Q: The target is a DXP reductoisomerase C-terminal domain-containing protein from Planctomycetia.

Target sequence: MSGPTKRTDWSIPQTLQLLPPDFEAFPALRLGFEVAASGGTCGAVLNAANEVAVERFLQGKLDFLCITRLVQDILGHHNYDSVPTLQQLTAVDNWAREEARRWKS

Starting binder: NLSEEEIAELALLLLFASSFAAAKEGGGSDPEAKEYAKKTLRRILKKAVNWSDEEVDKAVDAIEELFDEIMS

Co-folded model of the target and the binder:
């Protein structure tokens, strides 16, 4: 019987610890807030890409460090609009999700 | 160095925070933005892992509590 793998098996329920992260050690968290707060299409793209990336990470299909790279790559390639219409927000949201699903490191 | 559990907590916290910020940008109040972020987290966990509803709710509540502590 082989021992456990090097990574967490998320198919087994886990009890999460309530430990506040050190913001100095986790600048990606602060950057995520700042990008989302920039307005326009940025928040929608960040949120849509991040949702898909986290889903893939939990399924074992994307490494943790790739979440930030995926989100930054998609943000860098989207058509930014500072005052988007609802139709534009819906379109860029769908586009970001499709890009995140097919993203390869 | 972060444990695998700490890494997973950070990923979920990042999703919660980005969902909260998106809802705030859309004009939501703080309670509305928290509810949106909780729903997003619940949806993603149910899609990604095969946990009971109780286990998913515990994880969502834990991340919300951590978010509140960071923002205090």
């Amino acid at each position: 019987m082989s021992g456990p793998t090097k990574r967490t098996d998320w198919s087994i329920p886990q009890t999460l610890q309530l430990l506040p992260p050190d913001f100095e050690a986790f600048p990606a968290l602060r950057l995520g807030f700042e990008v989302a707060a920039s307005g326009g299409t940025c928040g929608a793209v960040l949120n849509a890409a991040n949702e898909v990336a986290v889903e893939r990470f939990l399924q074992g299909k994307l490494d943790f460090l790739c979440i930030t790279r995926l989100v930054q790559d998609i943000l860098g390639h989207h058509n930014y609009d500072s005052v988007p219409t609802l139709q534009q927000l819906t379109a860029v949201d769908n586009w970001a999700r499709e890009e995140a699903r097919r993203w390869k490191s | 160095n972060l444990s695998e559990e700490e890494i997973a907590e950070l990923a979920l916290l990042l999703l919660f925070a980005s969902s909260f910020a998106a809802a705030k940008e859309g004009g939501g109040s703080d309670p509305e933005a928290k509810e949106y972020a909780k729903k997003t987290l619940r949806r993603i966990l149910k899609k990604a892992v095969n946990w009971s509803d109780e286990e998913v709710d515990k994880a969502v509540d834990a991340i919300e509590e951590l978010f509140d502590e960071i923002m205090s």

A: All structures and effects here are computed, not measured by experiment.

Q: The first mutant is E4R+I44M+E69K. Binder E4 rests against target R7 and T8, I44 against target E55, and E69 grazes target P20. Is predicted binding up, down or flat?

A: Down. No reliable binding pose emerges, so the blame cannot be assigned. The starting design remains the incumbent, the best so far.

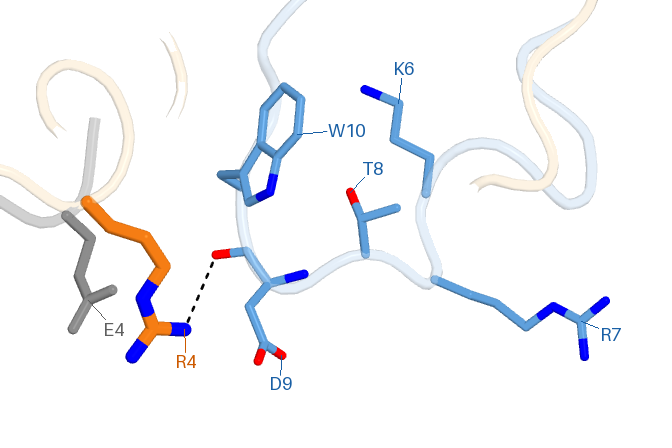
E4R beside target R7, T8 and W10, with the old side chain gray, the new one orange and target residues blue. The close-ups each come from a single predicted structure, whose polar contacts are dashed; the discussion ignores those that don't recur across predictions.

Q: Binder loop residue W51 hydrogen-bonds to the backbone of target W10 and I12 and lies against W10, I12, P13 and Q14. Is W51Y predicted to bind better?

A: No, about the same, so it is not kept. The binder shifts, tyrosine bonds to the backbone of target T8, and binder Y36 bonds to target N47. New contacts may offset the lost ones.

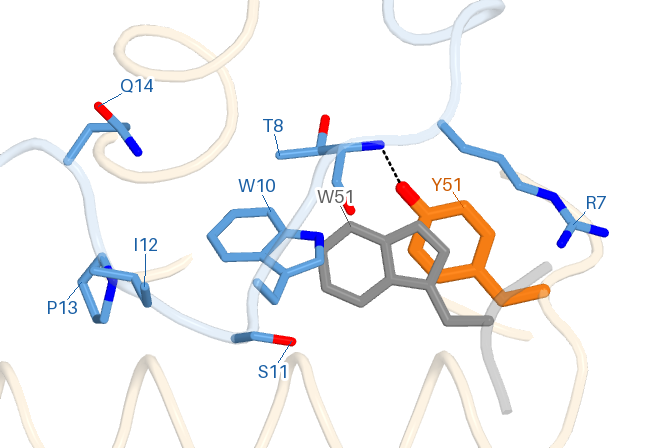
W51Y near target T8, W10 and I12.

Q: Binder L13 touches target P21 and L29, Y36 brushes target N47 and E51, and E65 brushes target L18. Is L13A+Y36E+E65Y a predicted gain-of-binding mutant?

A: No, it loses binding and has no dependable pose. Alanine removes hydrophobic surface, and glutamate near target E51 could be repelled, but neither is tested alone.

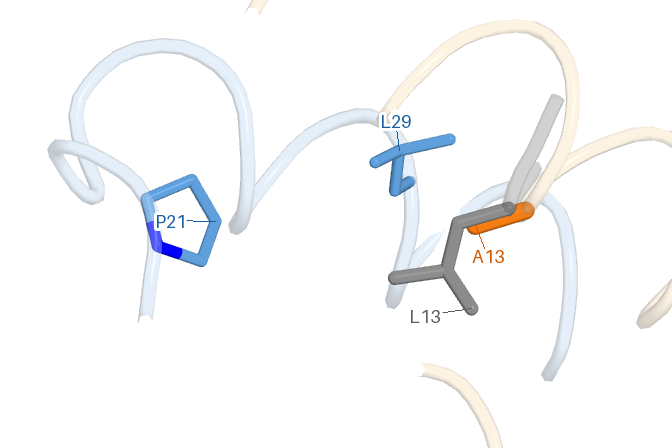
L13A with target P21 and L29.

Q: In E4R+S18V+E69H, binder E4 and E69 again start by target R7/T8 and P20. S18, in helix 1, touches target L46 and hydrogen-bonds to N50. Which way does predicted binding go?

A: Up, by a lot, making this the incumbent. V18 nestles against target L46, N47 and N50, while R4 and H69 have no lasting contact. The binder shifts, bringing its L10 onto target L19 and its L12 onto target L58. Valine plausibly gains more by filling space than serine did by bonding, though the mutations share the credit.

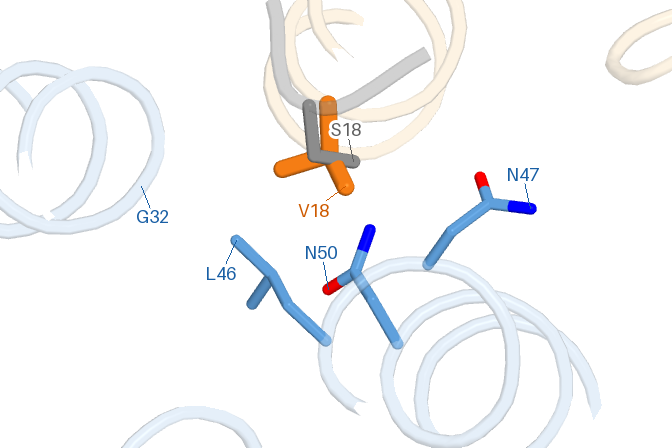
S18V among target L46, N47 and N50.

Q: Binder L15, in helix 1, lies against target E51 and V54. Does L15H improve predicted binding?

A: No, it is far worse, and no convincing pose is found. A polar, rigid ring probably cannot replace leucine against V54 and the nonpolar stem of E51.

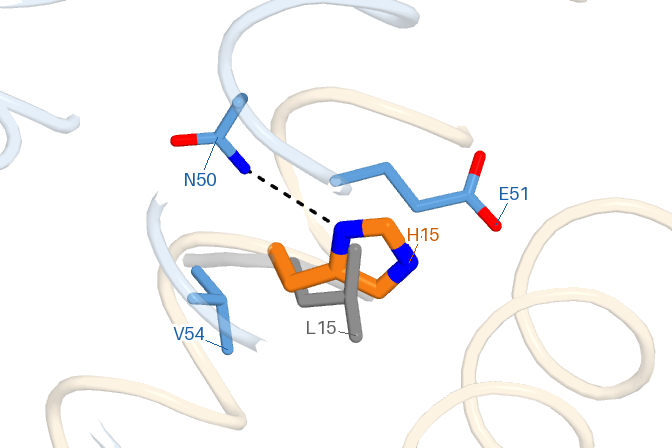
L15H with target N50, E51 and V54.

Q: Binder L13 now touches target L29, and Y36, in helix 2, hydrogen-bonds to target N47. Should L13I+Y36F count as a predicted gain?

A: No, it loses binding. Isoleucine still reaches L29, but phenylalanine only skims N47. The missing hydroxyl is the likelier cause, although the isoleucine may contribute.

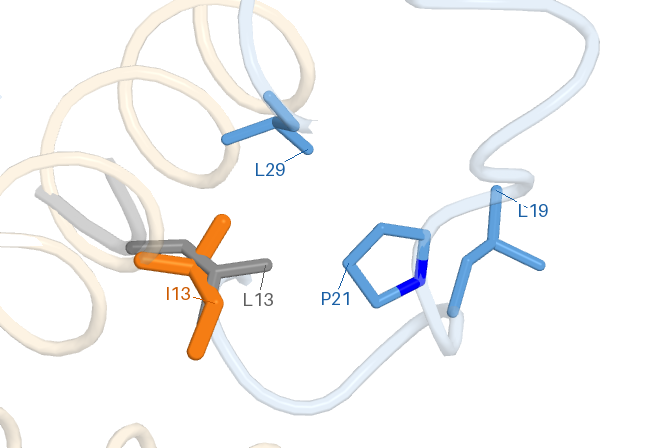
L13I near target L19, P21 and L29.

Q: Binder K47 forms a salt bridge with target E55, and K58 touches target I12. For K47Q+K58L, is the prediction up, down or flat?

A: Down. Q47 only grazes target E55 and Q59, and L58 holds no steady contact. Giving up a positive charge opposite the acidic target helix may explain it, but the I12 contact goes too.

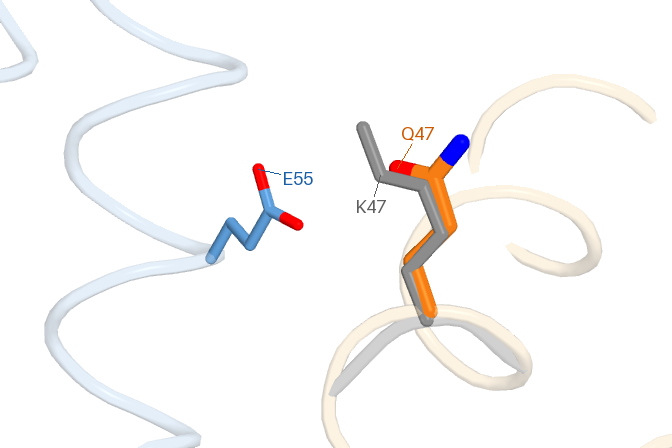
K47Q by target E55, with the old binder laid onto the new pose.

Q: Binder A59, in helix 3, has no regular target contact. Is A59L expected to bind better?

A: No, much worse. Leucine reaches target W10, but the binder shifts and its L12 leaves target L58. The extra bulk may disturb how the helices sit, costing more than the new contact brings.

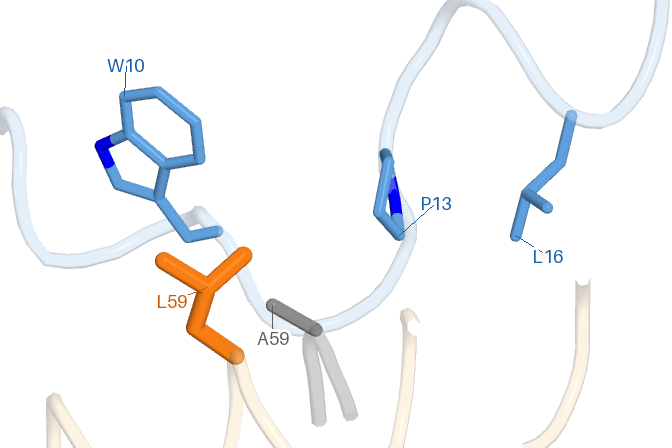
A59L near target W10, P13 and L16.

Q: Binder L10 touches target L19 and F64, L66 also touches L19, and W51 now has no steady partner. Does L10A+W51Y+L66I gain binding in the predictions?

A: No, it loses binding. In a shifted pose, A10 meets target F23 and F64, while Y51 and I66 make no consistent contact. Losing both leucines from target L19 is a plausible cause.

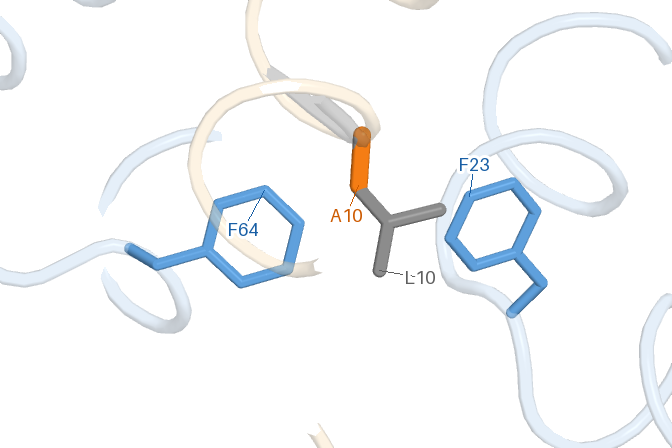
L10A with target F23 and F64, the old binder overlaid on the new pose.

Q: Binder F67, in helix 3, just reaches target F33. Where does F67I take predicted binding?

A: Down. Isoleucine has no persistent contact, and the pose shifts. So faint an original contact hardly explains the loss; the ring may help support the binder's own helices.

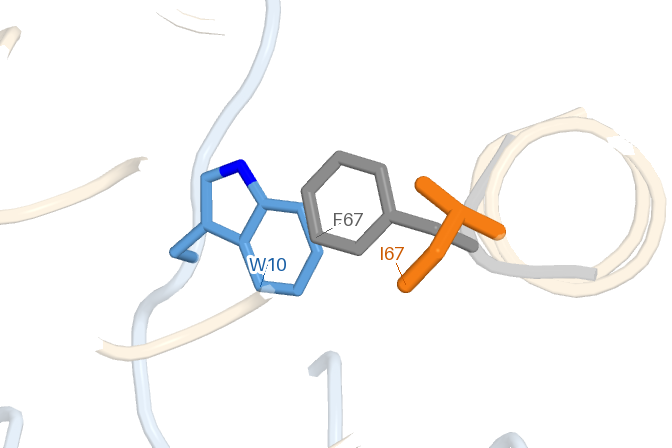
F67I and target W10, the old binder overlaid on the new pose.

Q: Binder A11 sits against target F57 and F64. R43 forms a salt bridge with target E51 but is close to the like charge of R97. Is A11D+R43H predicted to bind better?

A: No, far worse, without a credible pose. Burying a charge against aromatic rings is usually costly, and histidine is a poor substitute in a salt bridge. Either could be responsible.

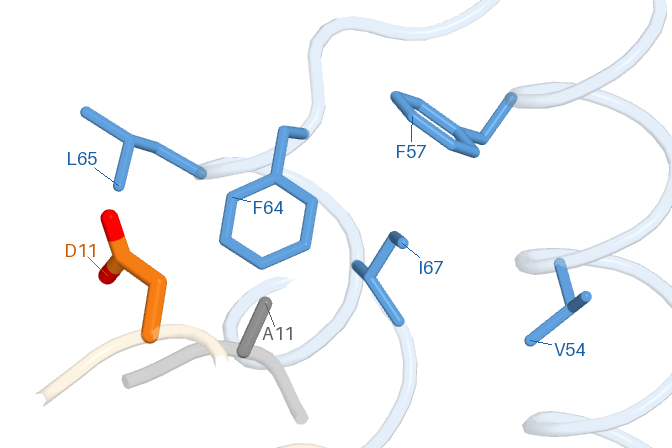
A11D near target V54, F57 and F64.

Q: Binder A22, toward the end of helix 1, touches target N47. Is A22F a gain-of-binding mutant in the model?

A: Yes, it gains binding and becomes the incumbent. The ring covers target G43 and A44 as well as N47, although binder V18 loses touch with N47. Those small target residues probably leave an open surface on which a flat ring can lie.

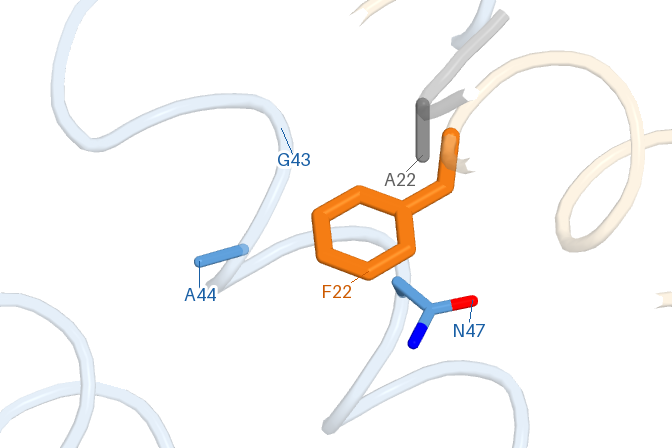
A22F with target G43, A44 and N47.

Q: Binder F22 now covers that patch, V49 brushes target L58, and L66 touches target P13 and L16. Is F22Y+V49L+L66A up, down or flat in the predictions?

A: Flat, so the incumbent stays. Tyrosine covers the same patch, L49 reaches target T8 and L58, and A66 keeps only L16. Either ring seems to fit at 22, though gains and losses could be cancelling.

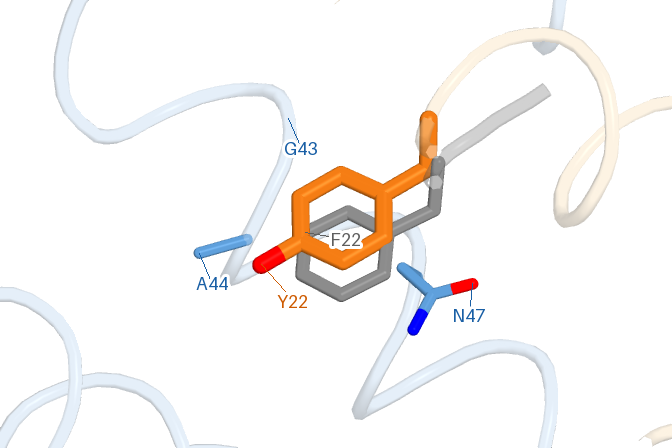
F22Y with target G43, A44 and N47.

Q: Binder L14 rests on target A28 and L29. E6 skims target T15, and E25 skims target A36, G39, G40 and G43. Does E6D+L14M+E25G improve predicted binding?

A: No, it is far worse, and the binder takes a different pose. M14 meets target N50 and V54, D6 meets L65, and G25 has no stable contact. Leucine's shape may help locate helix 1, but glycine could also loosen the helix's end.

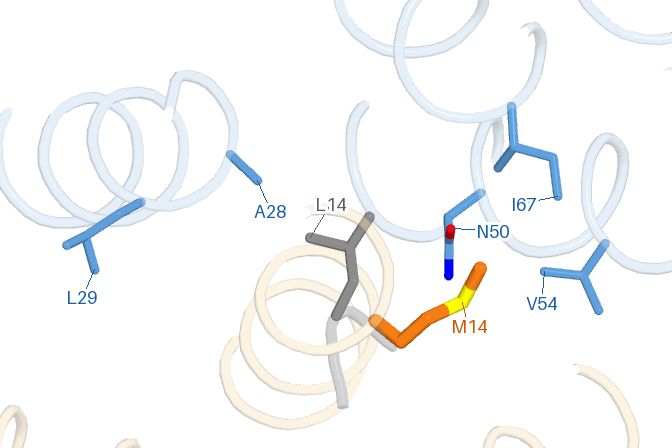
L14M among target A28, L29, N50 and V54.

Q: Binder E6 still skims target T15, A8 touches target P4, and I44 lies against target E55. Should E6A+A8V+I44A be considered a predicted gain?

A: No, it loses heavily. The binder shifts, V8 reaches target F57, and A6 has no steady partner. A44 only grazes target E55, and binder K47 no longer rests against it. Weaker support from helix 2 is one possible cause.

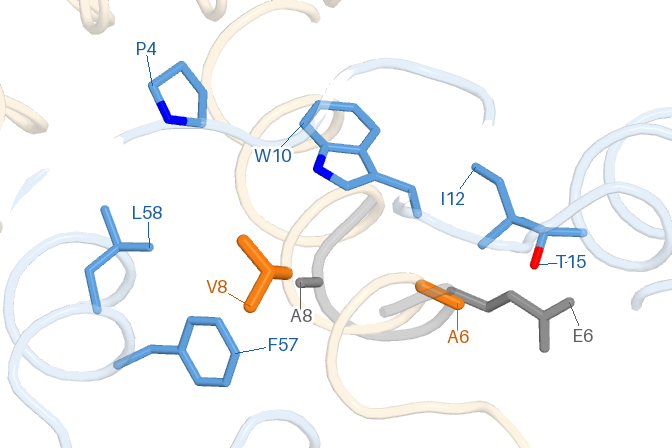
A8V and E6A, with target P4, T15, F57 and L58.

Q: Binder I7 lies against target F57 and F64, and A8 against target P4. Which way does I7K+A8I move predicted binding?

A: Up, and it becomes the incumbent. K7 keeps both rings, presumably through its hydrocarbon stem, while I8 meets target F57 and L58. With the shift in pose, binder L14 gains target N50 and A11 loses F64. Better hydrophobic coverage from position 8 may help, but neither mutation is isolated, and the similar valine was part of a losing mutant.

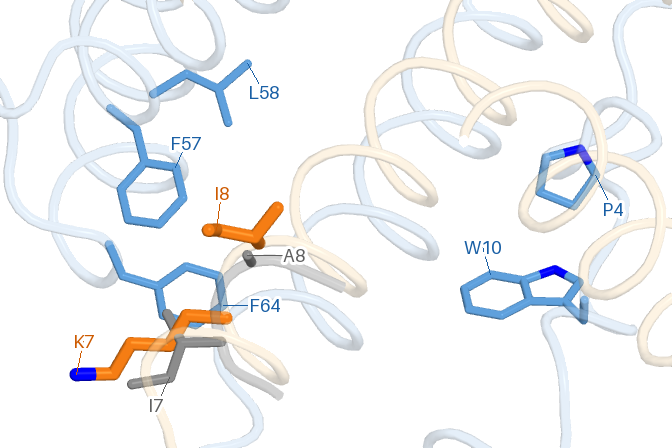
I7K and A8I near target F57, L58 and F64.

Q: Binder A17, in helix 1, lightly touches target L29 and F33. Is binding expected to be better with A17L?

A: No, about the same, and it is not kept. Leucine settles on L29 and the pose shifts. This spot seems to accept bulk without rewarding it.

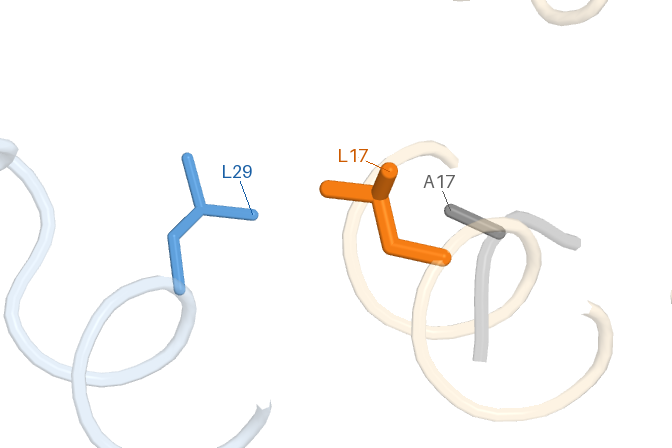
A17L beside target L29.

Q: Binder L10 touches target L19 and F64. Is L10F a predicted gain-of-binding mutant?

A: No, binding is neutral, so the incumbent stands. The binder shifts, and its new ring keeps F64 while trading L19 for target F26. One hydrophobic contact apparently substitutes for another.

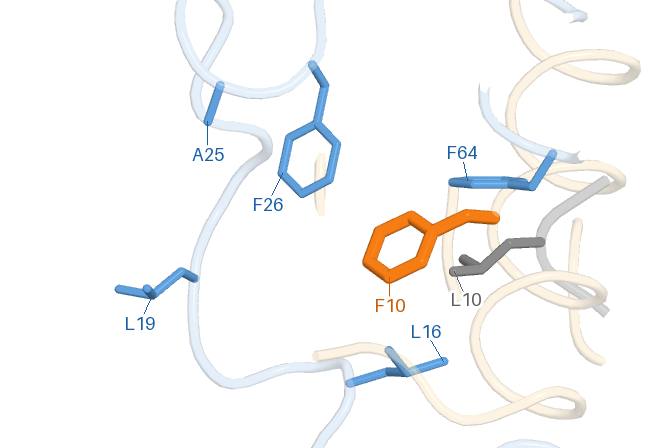
L10F among target L19, F26 and F64.

Q: Which design is best overall?

A: The one carrying E4R+S18V+E69H, then A22F, then I7K+A8I. It has a confidently modelled interface and is predicted to bind far better than the start.

Final binder: NLSREEKIELALLLLFAVSFAFAKEGGGSDPEAKEYAKKTLRRILKKAVNWSDEEVDKAVDAIEELFDHIMS

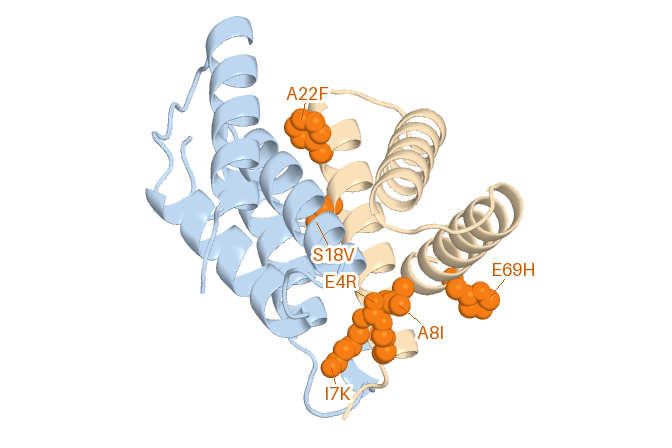
The final complex, target in pale blue and binder in pale orange, with side chains that differ from the start as orange spheres.

Q: What does this target want from a binder?

A: The predictions favor a largely hydrophobic face on binder helix 1. K7, I8, L10, A11 and L12 gather around target F57, L58 and F64, with leucine or phenylalanine acceptable at 10. L14 meets target A28, L29 and N50, L15 meets E51 and V54, and V18 fits against L46, N47 and N50. An aromatic ring at 22 covers target G43 and A44. Leucine at 15 and phenylalanine at 22 have the clearest support, from single mutations.

On helix 2, they favor keeping Y36 to hydrogen-bond with target N47, R43 and K47 to pair with target E51 and E55, and I44 against E55, though that evidence comes from combined mutations.

They argue against histidine at binder position 15, leucine at 59 and isoleucine at 67, and less directly against a negative charge at 11 or trimming 10, 13 or 44 to alanine. An added contact alone does not guarantee better predicted binding.